# Fitting an antibody to a thioredoxin-like protein

The surface covered by this antibody was built around an exposed, acidic loop, with a strand on one side and a short helix on the other. It belonged to a bacterial thioredoxin-like fold domain-containing protein, and the binder was an Fv, the paired variable domains of a heavy chain (HC) and a light chain (LC). Every structure and outcome here came from computation, and none from an experiment.

Target sequence: MHITFVKKILANGEPCQKCADVEKQLVKSGNMGRISETLIADERDPDSAGMVLAKELEVQRAPFFVVDHENGEEKVYTVYFKFAKEVLGKESSSVDKGKETLNDNPDLDFI

Starting antibody: VH: EVQLQQSGPVLVKPGASVKISCKASGYDFLDSAMHWVRQSNGKSLEWIGRIYPNLGLKSYKHNFKDKASLTVDKSSSTAYMELHSLTSEDSAVYYCARGSFGYWGQGTTLTVSS VL: QAVVTQESALTTSPGETVTLTCRSSTGAVTTGHFANWVQEKPDHLFTGLIAGTSYRVPGVPARFSGSLIGDKAALTITGAQTEDEAIYFCALYYNGLWVFGGGTKLTVL

Backbone model:
């Protein structure tokens, strides 16, 4: 399983805050090591690797994850909570059976 | 410090092929596209194409699609351009440039002479 | 296909402000053309100045700025210096392809 994490740099050269928050959560949960590679979608450069991948996959939001499974299936996640639940699995014992709530992070950054 | 070190000048006969190298250092080779550009007759620049080292994706200007072939060697952080079926019109200085054209190689002079 | 046009030559003096322009044959230049500016100094020394219309490449002096002016991309040198004598190329992005202009020879006297 190969996991690509795509982060955005804004047209003014500043990092995307939502991308920074998601990366911080990956580090805090001990899951950053599960990321196979990180690509930058730099709005100043249409040829940045993340911008090209986003255009090819028709992804309009950042951050996003691309998960390539060994059977050849590829899945794109634009919602961190869904990626964490489906790919990372339950990392915290505080996740209860009857109430899997959305992460508090808003998922509204557009590319 | 970002550096792009190109292979040395080449003199070949018409009809030959040549492979020009561009060794990158001082940045993560997989994070940026590598462009190829040529300068003919002293002044004009032509964009030939680009390759994404990480994704392996390639794009060429239409008139170079059958002339140039772009590849990379990830382990050595080296980009390559192979030029085919050379004619005297292909004589030029060829450059690699890192994405957004911020950093350029020193150039490789190609002379095609009978 | 698209033709990118620049002034062939401009002359300025040290301390003056000079603006180089970059025009597209397809219409107005927009941020979607991601205008890039590159400097060529003697012996084929190429360095990038501006990317994405207005982003200054790290290490480039603050006197260089990029913008859109009217229907063209522009490189402005505020307080030109003698070492700014060079050839300046712009490049515009067209749906996956780059096109360079013919270059502007800037003379600083």
């Amino acid at each position: 399983m190969h996991i690509t994490f795509v982060k955005k740099i804004l047209a003014n050269g500043e990092p995307c805050q939502k991308c920074a928050d998601v990366e911080k959560q990956l580090v805090k949960s001990g899951n950053m090591g599960r990321i196979s590679e990180t690509l930058i979608a730099d709005e100043r450069d249409p040829d940045s690797a993340g911008m090209v991948l986003a255009k090819e996959l028709e992804v309009q939001r950042a951050p996003f994850f691309v998960v390539d499974h060994e059977n050849g299936e590829e899945k794109v996640y634009t919602v961190y909570f869904k990626f964490a639940k489906e790919v990372l699995g339950k990392e915290s014992s505080s996740v209860d059976k009857g109430k899997e709530t959305l992460n508090d992070n808003p998922d509204l950054d557009f590319i | 410090e970002v550096q792009l070190q190109q292979s040395g000048p080449v003199l070949v006969k018409p009809g030959a092929s040549v492979k020009i190298s561009c060794k990158a250092s001082g940045y993560d080779f997989l994070d940026s596209a590598m462009h190829w550009v040529r300068q003919s007759n002293g002044k004009s620049l032509e964009w030939i194409g680009r390759i994404y080292p990480n994704l392996g994706l390639k794009s060429y200007k239409h008139n170079f699609k059958d002339k140039a072939s772009l590849t990379v060697d990830k382990s050595s952080s080296t980009a390559y351009m192979e030029l085919h079926s050379l004619t005297s019109e292909d004589s030029a200085v060829y450059y690699c440039a890192r994405g957004s054209f911020g950093y350029w190689g020193q150039g490789t002079t190609l002379t095609v002479s009978s | 296909q698209a033709v990118v046009t620049q002034e062939s030559a401009l002359t300025t003096s040290p301390g003056e402000t000079v603006t180089l322009t970059c025009r597209s044959s397809t219409g107005a230049v927009t941020t979607g053309h991601f205008a890039n500016w590159v400097q060529e100094k003697p012996d084929h020394l190429f360095t990038g100045l501006i990317a994405g219309t207005s982003y200054r490449v790290p290490g480039v002096p603050a006197r260089f700025s990029g913008s859109l002016i009217g229907d063209k991309a522009a490189l402005t040198i505020t307080g030109a210096q003698t070492e700014d004598e060079a050839i300046y190329f712009c490049a515009l992005y067209y749906n996956g392809l780059w096109v360079f202009g013919g270059g502007t020879k800037l003379t600083v006297l």

Numbering runs sequentially along each chain. Antibody residues carry HC or LC, and those without a prefix belong to the target, whose loop ran from E43 to D47.

At the start, D47 formed a salt bridge with HC R50 and hydrogen bonds with HC H35, HC Y52 and LC W98. Next door, P46 lay against the rings of LC F34, LC Y93 and LC W98. Farther out, HC N54 reached E37 on the strand and LC N95 reached K55 on the helix. Each round was compared with the baseline, the best design up to that point.

## Round 1: LC Y93→D

We begin in CDR-L3, where LC Y93→D was predicted to impair binding. The tyrosine had rested against P46, and with aspartate the model could no longer place the antibody reliably. Aromatic faces suit proline rings, so losing that partner probably mattered.

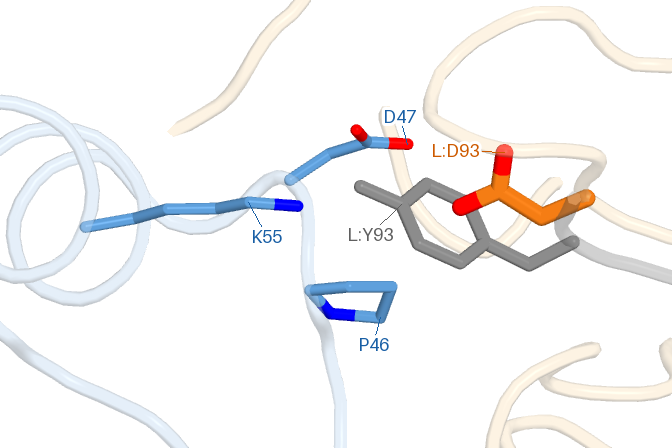
LC Y93→D near P46, D47 and K55, with the old side chain gray, the new one orange and target residues blue. The close-ups each come from a single predicted structure, whose polar contacts are dashed; the description keeps to bonds found in a majority of the models.

## Round 2: LC Y93→R

With LC Y93→R, the design was predicted to bind worse, and its pose was uncertain. Since both charges had now fared badly, the likelier problem was the missing ring beside P46. The starting design remained the baseline.

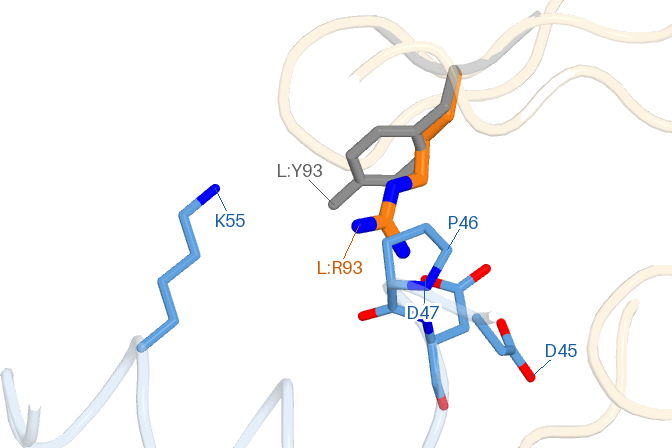
LC Y93→R, laid onto the baseline pose, with D45, P46, D47 and K55.

## Round 3: HC S100→A

HC S100→A, in CDR-H3, left predicted binding about the same. Alanine kept the serine's contact with D45 and added a backbone hydrogen bond to it. The hydroxyl therefore looked dispensable, but with no clear gain the mutation was not kept.

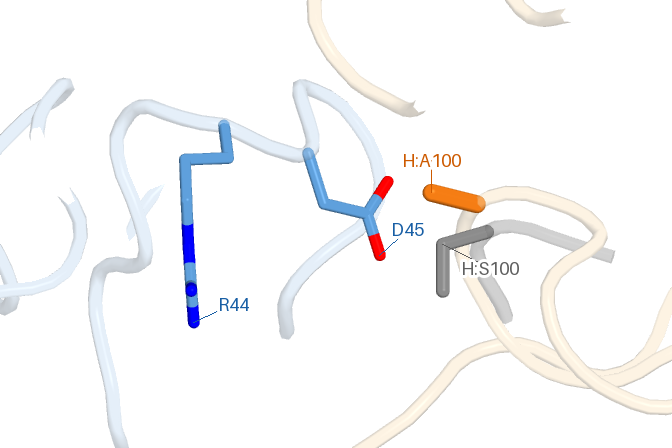
HC S100→A beside R44 and D45.

## Round 4: HC L57→Y, HC S100→G, LC Y93→G

For HC L57→Y, HC S100→G and LC Y93→G together, the predicted effect was negative. No dependable pose emerged. HC L57 had only grazed V52 and E56, while the glycines removed the side chains facing D45 and P46. Losing LC Y93 might have been enough, so we learned little about the other positions.

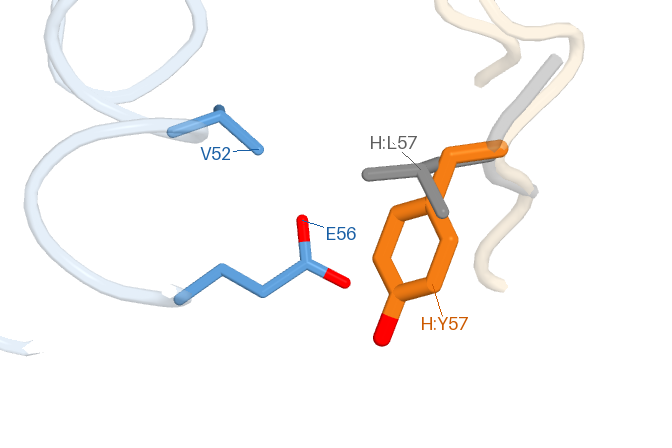
HC L57→Y, laid onto the baseline pose, near V52 and E56.

## Round 5: HC L55→V, LC Y93→S, LC N95→S

The modelled interaction got weaker with HC L55→V, LC Y93→S and LC N95→S, and the placement became unreliable. All three shortened a side chain. HC L55 had lightly brushed L39, A49, V52 and L53, LC Y93 had covered P46, and LC N95 had hydrogen-bonded to K55. The replacements may simply have fallen short of those partners.

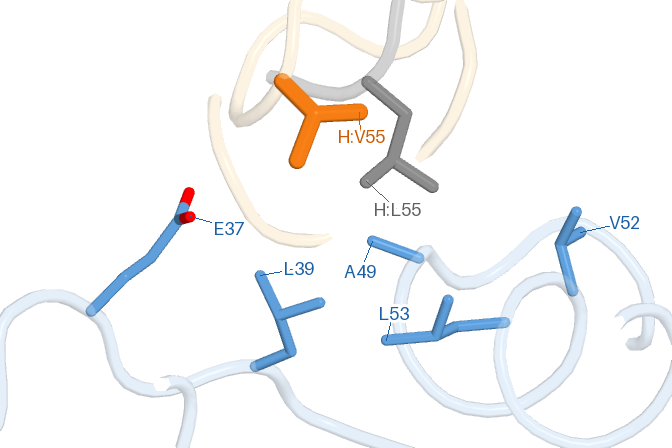
HC L55→V among E37, L39, A49, V52 and L53.

## Round 6: HC R50→N, HC S100→G, LC Y55→D

Combining HC R50→N, HC S100→G and LC Y55→D was predicted to impair binding. The pose was unresolved, but we can see what was removed: the charge paired with D47, the side chain touching D45, and a tyrosine that lay along R44 and hydrogen-bonded to it. The salt bridge was a plausible loss, though it was not tested alone.

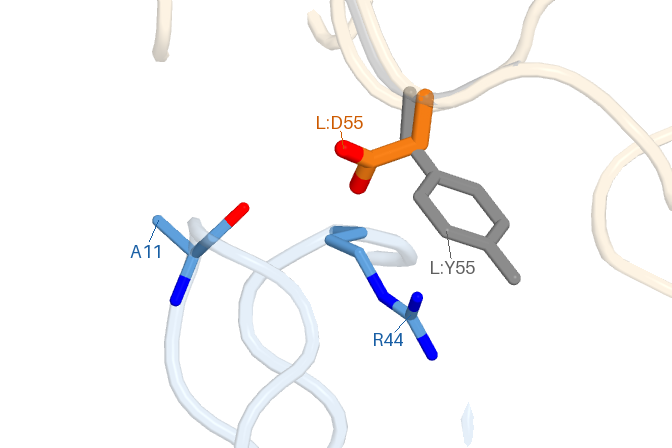
LC Y55→D, laid onto the baseline pose, with A11 and R44.

## Round 7: HC G99→H, HC S100→I, LC Y93→S

A variant carrying HC G99→H, HC S100→I and LC Y93→S was predicted to bind worse. It found no convincing position on the target. Both HC residues had been small and close to D45, so added bulk may have crowded the loop, but the ring beside P46 was also gone.

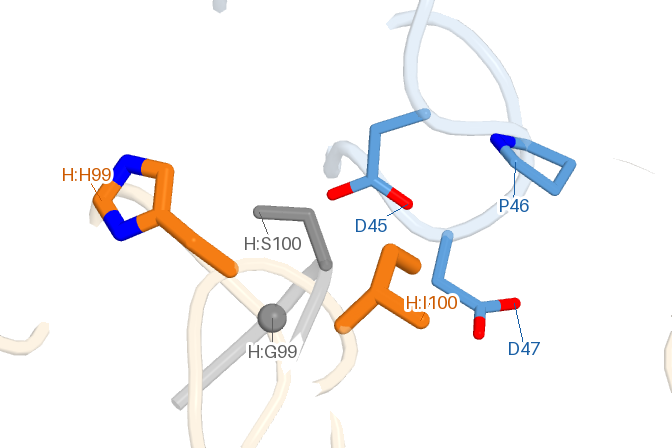
HC S100→I and HC G99→H, laid onto the baseline pose, near D45, P46 and D47.

## Round 8: HC D31→N, HC S100→D, LC Y93→R

HC D31→N, HC S100→D and LC Y93→R had a negative predicted effect, again without a trustworthy pose. HC D31 had only skimmed T38 and A49. The new aspartate risked repelling D45, and the arginine had already been unfavorable by itself. The baseline was still the starting design.

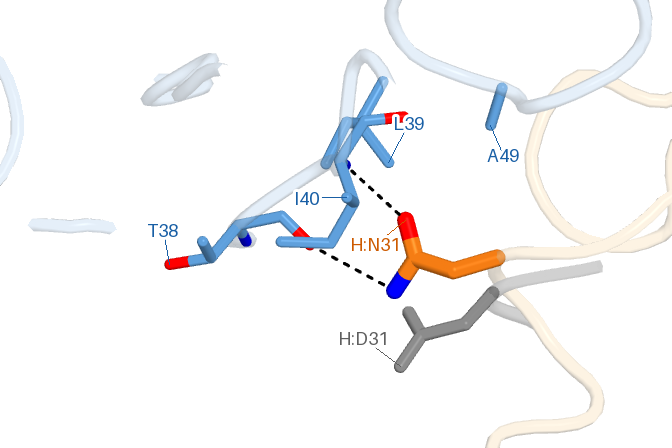
HC D31→N near T38, L39, I40 and A49.

## Round 9: HC G102→D, LC Y55→R, LC G96→D

With HC G102→D, LC Y55→R and LC G96→D, the modelled interaction got stronger. The local contacts did not readily explain why. HC position 102 had no lasting target contact before or after. LC R55 gave up the tyrosine's grip on R44 and put a like charge near it, while LC D96 gained contact with K55 but sat close to the similarly charged D47.

Elsewhere, HC Y52 settled against A49 and HC L57 against V52 and E56, while HC H35 lost some close contact with D47. A small shift toward the helix may have paid for the awkward charges. All three mutations entered the baseline.

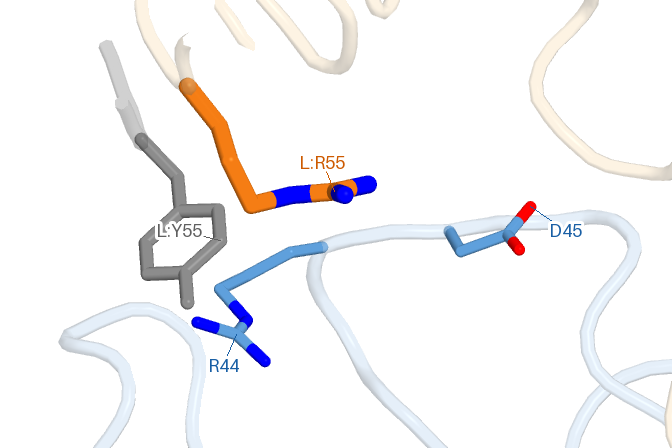
LC Y55→R beside R44 and D45.

## Round 10: HC N54→R, LC F34→L, LC R55→N

HC N54→R, LC F34→L and LC R55→N were together predicted to impair binding severely. The binding position became uncertain. The set replaced the asparagine bonded to E37 and the ring lying against R44 and P46. Any relief from removing the positive charge near R44 was apparently outweighed.

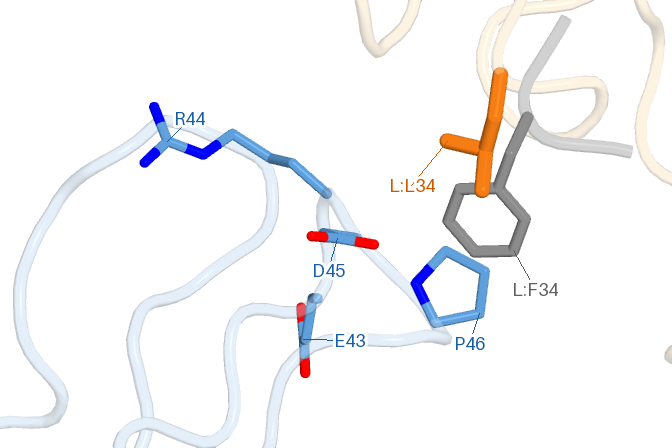
LC F34→L beside E43, R44, D45 and P46.

## Round 11: HC Y52→H

The single mutation HC Y52→H, in CDR-H2, was predicted to improve binding greatly. The tyrosine had leaned on A49 and V52, whereas histidine touched only A49. Its neighbors, however, gained contacts: HC R50 with V52, HC L55 with A49, and HC L57 with L53. The smaller side chain seems to have let CDR-H2 sit closer to the helix, and it joined the baseline.

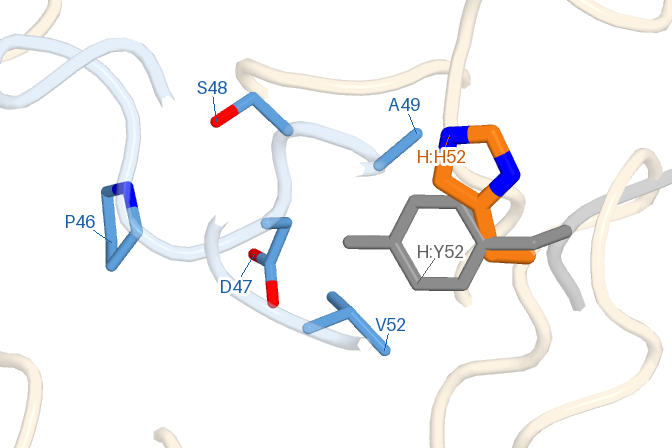
HC Y52→H with P46, D47, S48, A49 and V52.

## Round 12: HC N54→R, LC F34→M, LC Y93→Q

The predicted effect of HC N54→R, LC F34→M and LC Y93→Q was strongly negative. No reliable complex formed in the model. Flexible chains had replaced aromatic faces around P46, probably fitting it less well. Arginine might have complemented E37, the asparagine's old partner, but these other changes hid its effect.

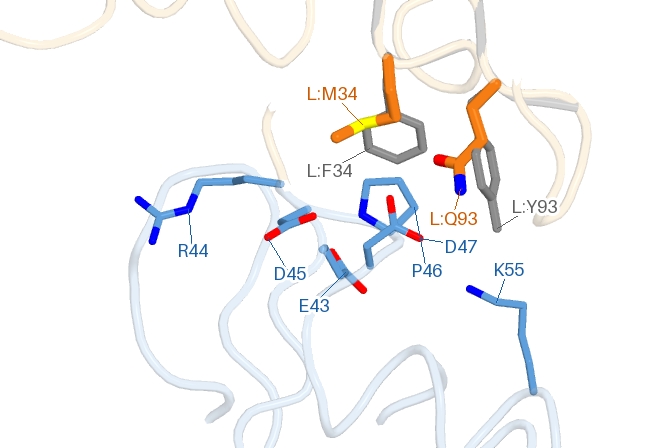
LC F34→M and LC Y93→Q, laid onto the baseline pose, with the E43–D47 loop and K55.

## Round 13: HC R50→L, HC L55→I, LC Y93→S

After HC R50→L, HC L55→I and LC Y93→S, the antibody was predicted to bind far worse, with no settled pose. Leucine could not supply the salt bridge to D47, and serine offered P46 no ring. The subtler isoleucine swap, facing A49, V52 and L53, could not be judged separately.

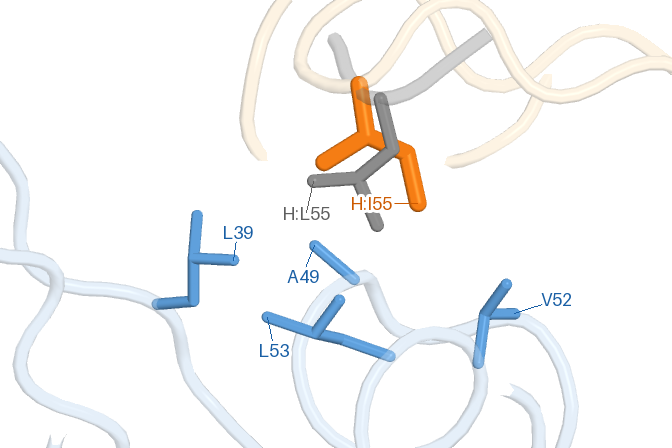
HC L55→I among L39, A49, V52 and L53.

## Round 14: HC H52→V, HC N54→Q, HC S100→T

HC H52→V, HC N54→Q and HC S100→T were predicted to improve binding. Valine kept the histidine's contact with A49 and added V52, a natural match between small nonpolar groups. The longer glutamine preserved the hydrogen bond to E37 and also reached L39. Threonine touched D45, which the serine no longer did steadily, although HC L57 slipped away from L53. No mutation could take sole credit, and all three were carried forward.

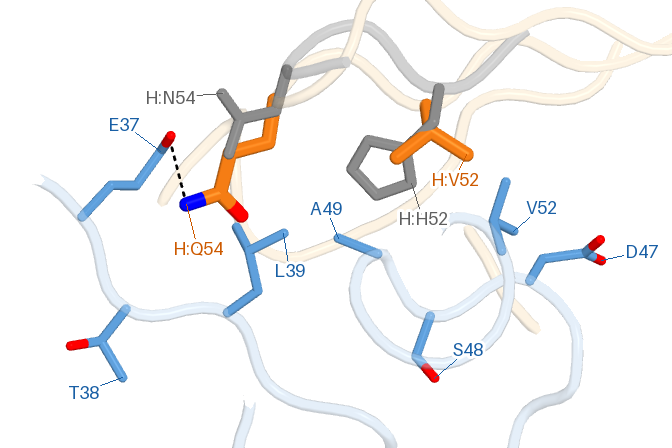
HC N54→Q and HC H52→V with E37, L39, D47, A49 and V52.

## Round 15: HC H35→R, HC L55→Q, LC W98→L

The modelled interaction got much weaker with HC H35→R, HC L55→Q and LC W98→L. The pose became doubtful. HC H35 and LC W98 had both hydrogen-bonded to D47, and the tryptophan had also flanked P46, so an extra positive charge apparently could not replace that arrangement. Glutamine also brought a polar group to the leucine's place among L39, A49 and L53.

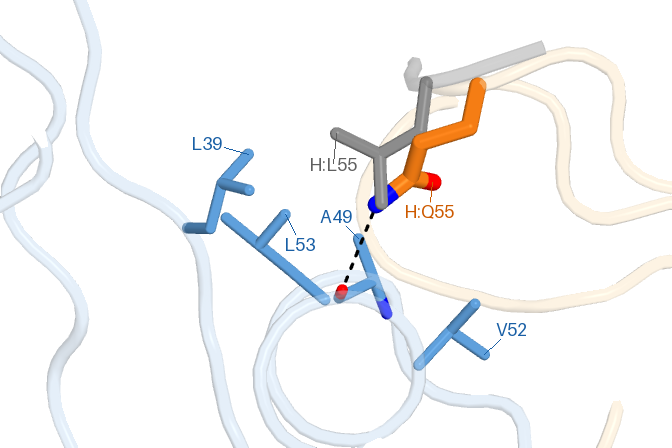
HC L55→Q facing L39, A49, V52 and L53.

## Round 16: HC L55→R, LC F34→A, LC D96→N

With HC L55→R, LC F34→A and LC D96→N, the design was predicted to bind worse. Yet the new contacts looked attractive. Arginine lost A49 but kept L39 and L53, hydrogen-bonded to T4, and formed salt bridges with E37, D68 and E74. LC N96 touched K55 and removed the like charge near D47, while HC L57 traded E56 for L53.

LC A34, however, kept only P46 and lost R44. Exposed salt bridges often gain little over contact with water, and these may not have made up for the missing ring. The baseline stood.

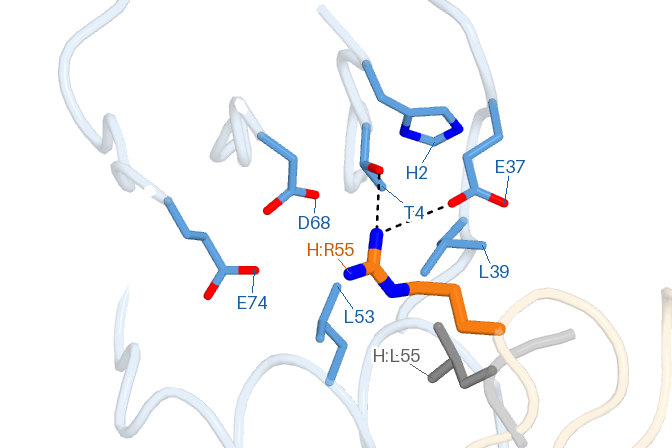
HC L55→R with T4, E37, L39, L53, D68 and E74.

## Round 17: HC A33→H, HC G99→F, LC Y93→R

For HC A33→H, HC G99→F and LC Y93→R, the predicted effect was sharply negative, and the antibody could not be placed with confidence. Rings replaced tiny residues at the edge of D47, possibly crowding it. The lost tyrosine had by now both covered P46 and hydrogen-bonded to K55.

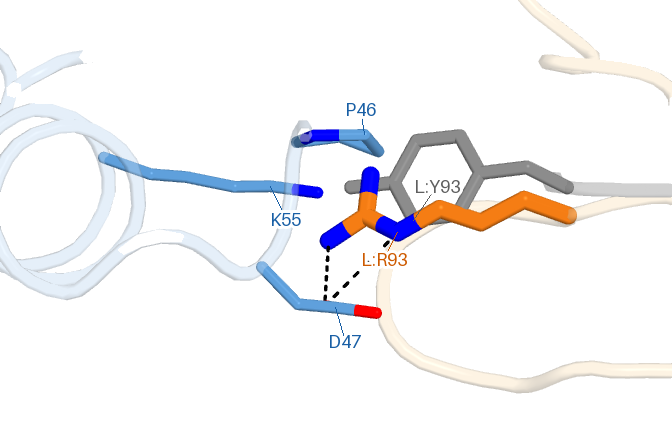
LC Y93→R near P46, D47 and K55.

## The resulting design

The best design was the one from round 14, predicted to bind far better than the start and modelled with a confident interface. It carried HC Y52→V, HC N54→Q, HC S100→T, HC G102→D, LC Y55→R and LC G96→D. In this complex, LC R55 hydrogen-bonded to the backbone of R44.

Final sequence: VH: EVQLQQSGPVLVKPGASVKISCKASGYDFLDSAMHWVRQSNGKSLEWIGRIVPQLGLKSYKHNFKDKASLTVDKSSSTAYMELHSLTSEDSAVYYCARGTFDYWGQGTTLTVSS VL: QAVVTQESALTTSPGETVTLTCRSSTGAVTTGHFANWVQEKPDHLFTGLIAGTSRRVPGVPARFSGSLIGDKAALTITGAQTEDEAIYFCALYYNDLWVFGGGTKLTVL

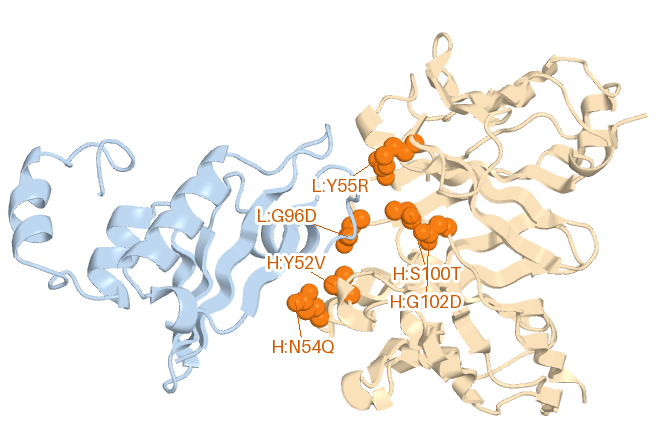
The whole final complex, with the target pale blue, the antibody pale orange and side chains that differ from the start as orange spheres.

## What this target wants

The predictions favored keeping the loop enclosed. For P46, that meant aromatic rings at LC F34, LC Y93 and LC W98, with the clearest evidence at LC Y93. For D47, it meant a positive charge at HC R50 and hydrogen bonds from HC H35 and LC W98, although these were only changed in combinations.

Along the helix and strand, they favored a side chain smaller than tyrosine at HC position 52, and leucines at HC positions 55 and 57 against the nonpolar patch of L39, A49, V52 and L53. Amides suited the edges, with HC Q54 reaching E37 and LC N95 reaching K55, and a small residue at HC position 100 suited D45.

The changes to avoid, on this computed evidence, were stripping rings from around P46, removing the partners of D47 and, less certainly, adding bulk at HC positions 33 and 99. Charge alone was a poor guide: a design with like charges at the rim was favored, while one with new salt bridges was not.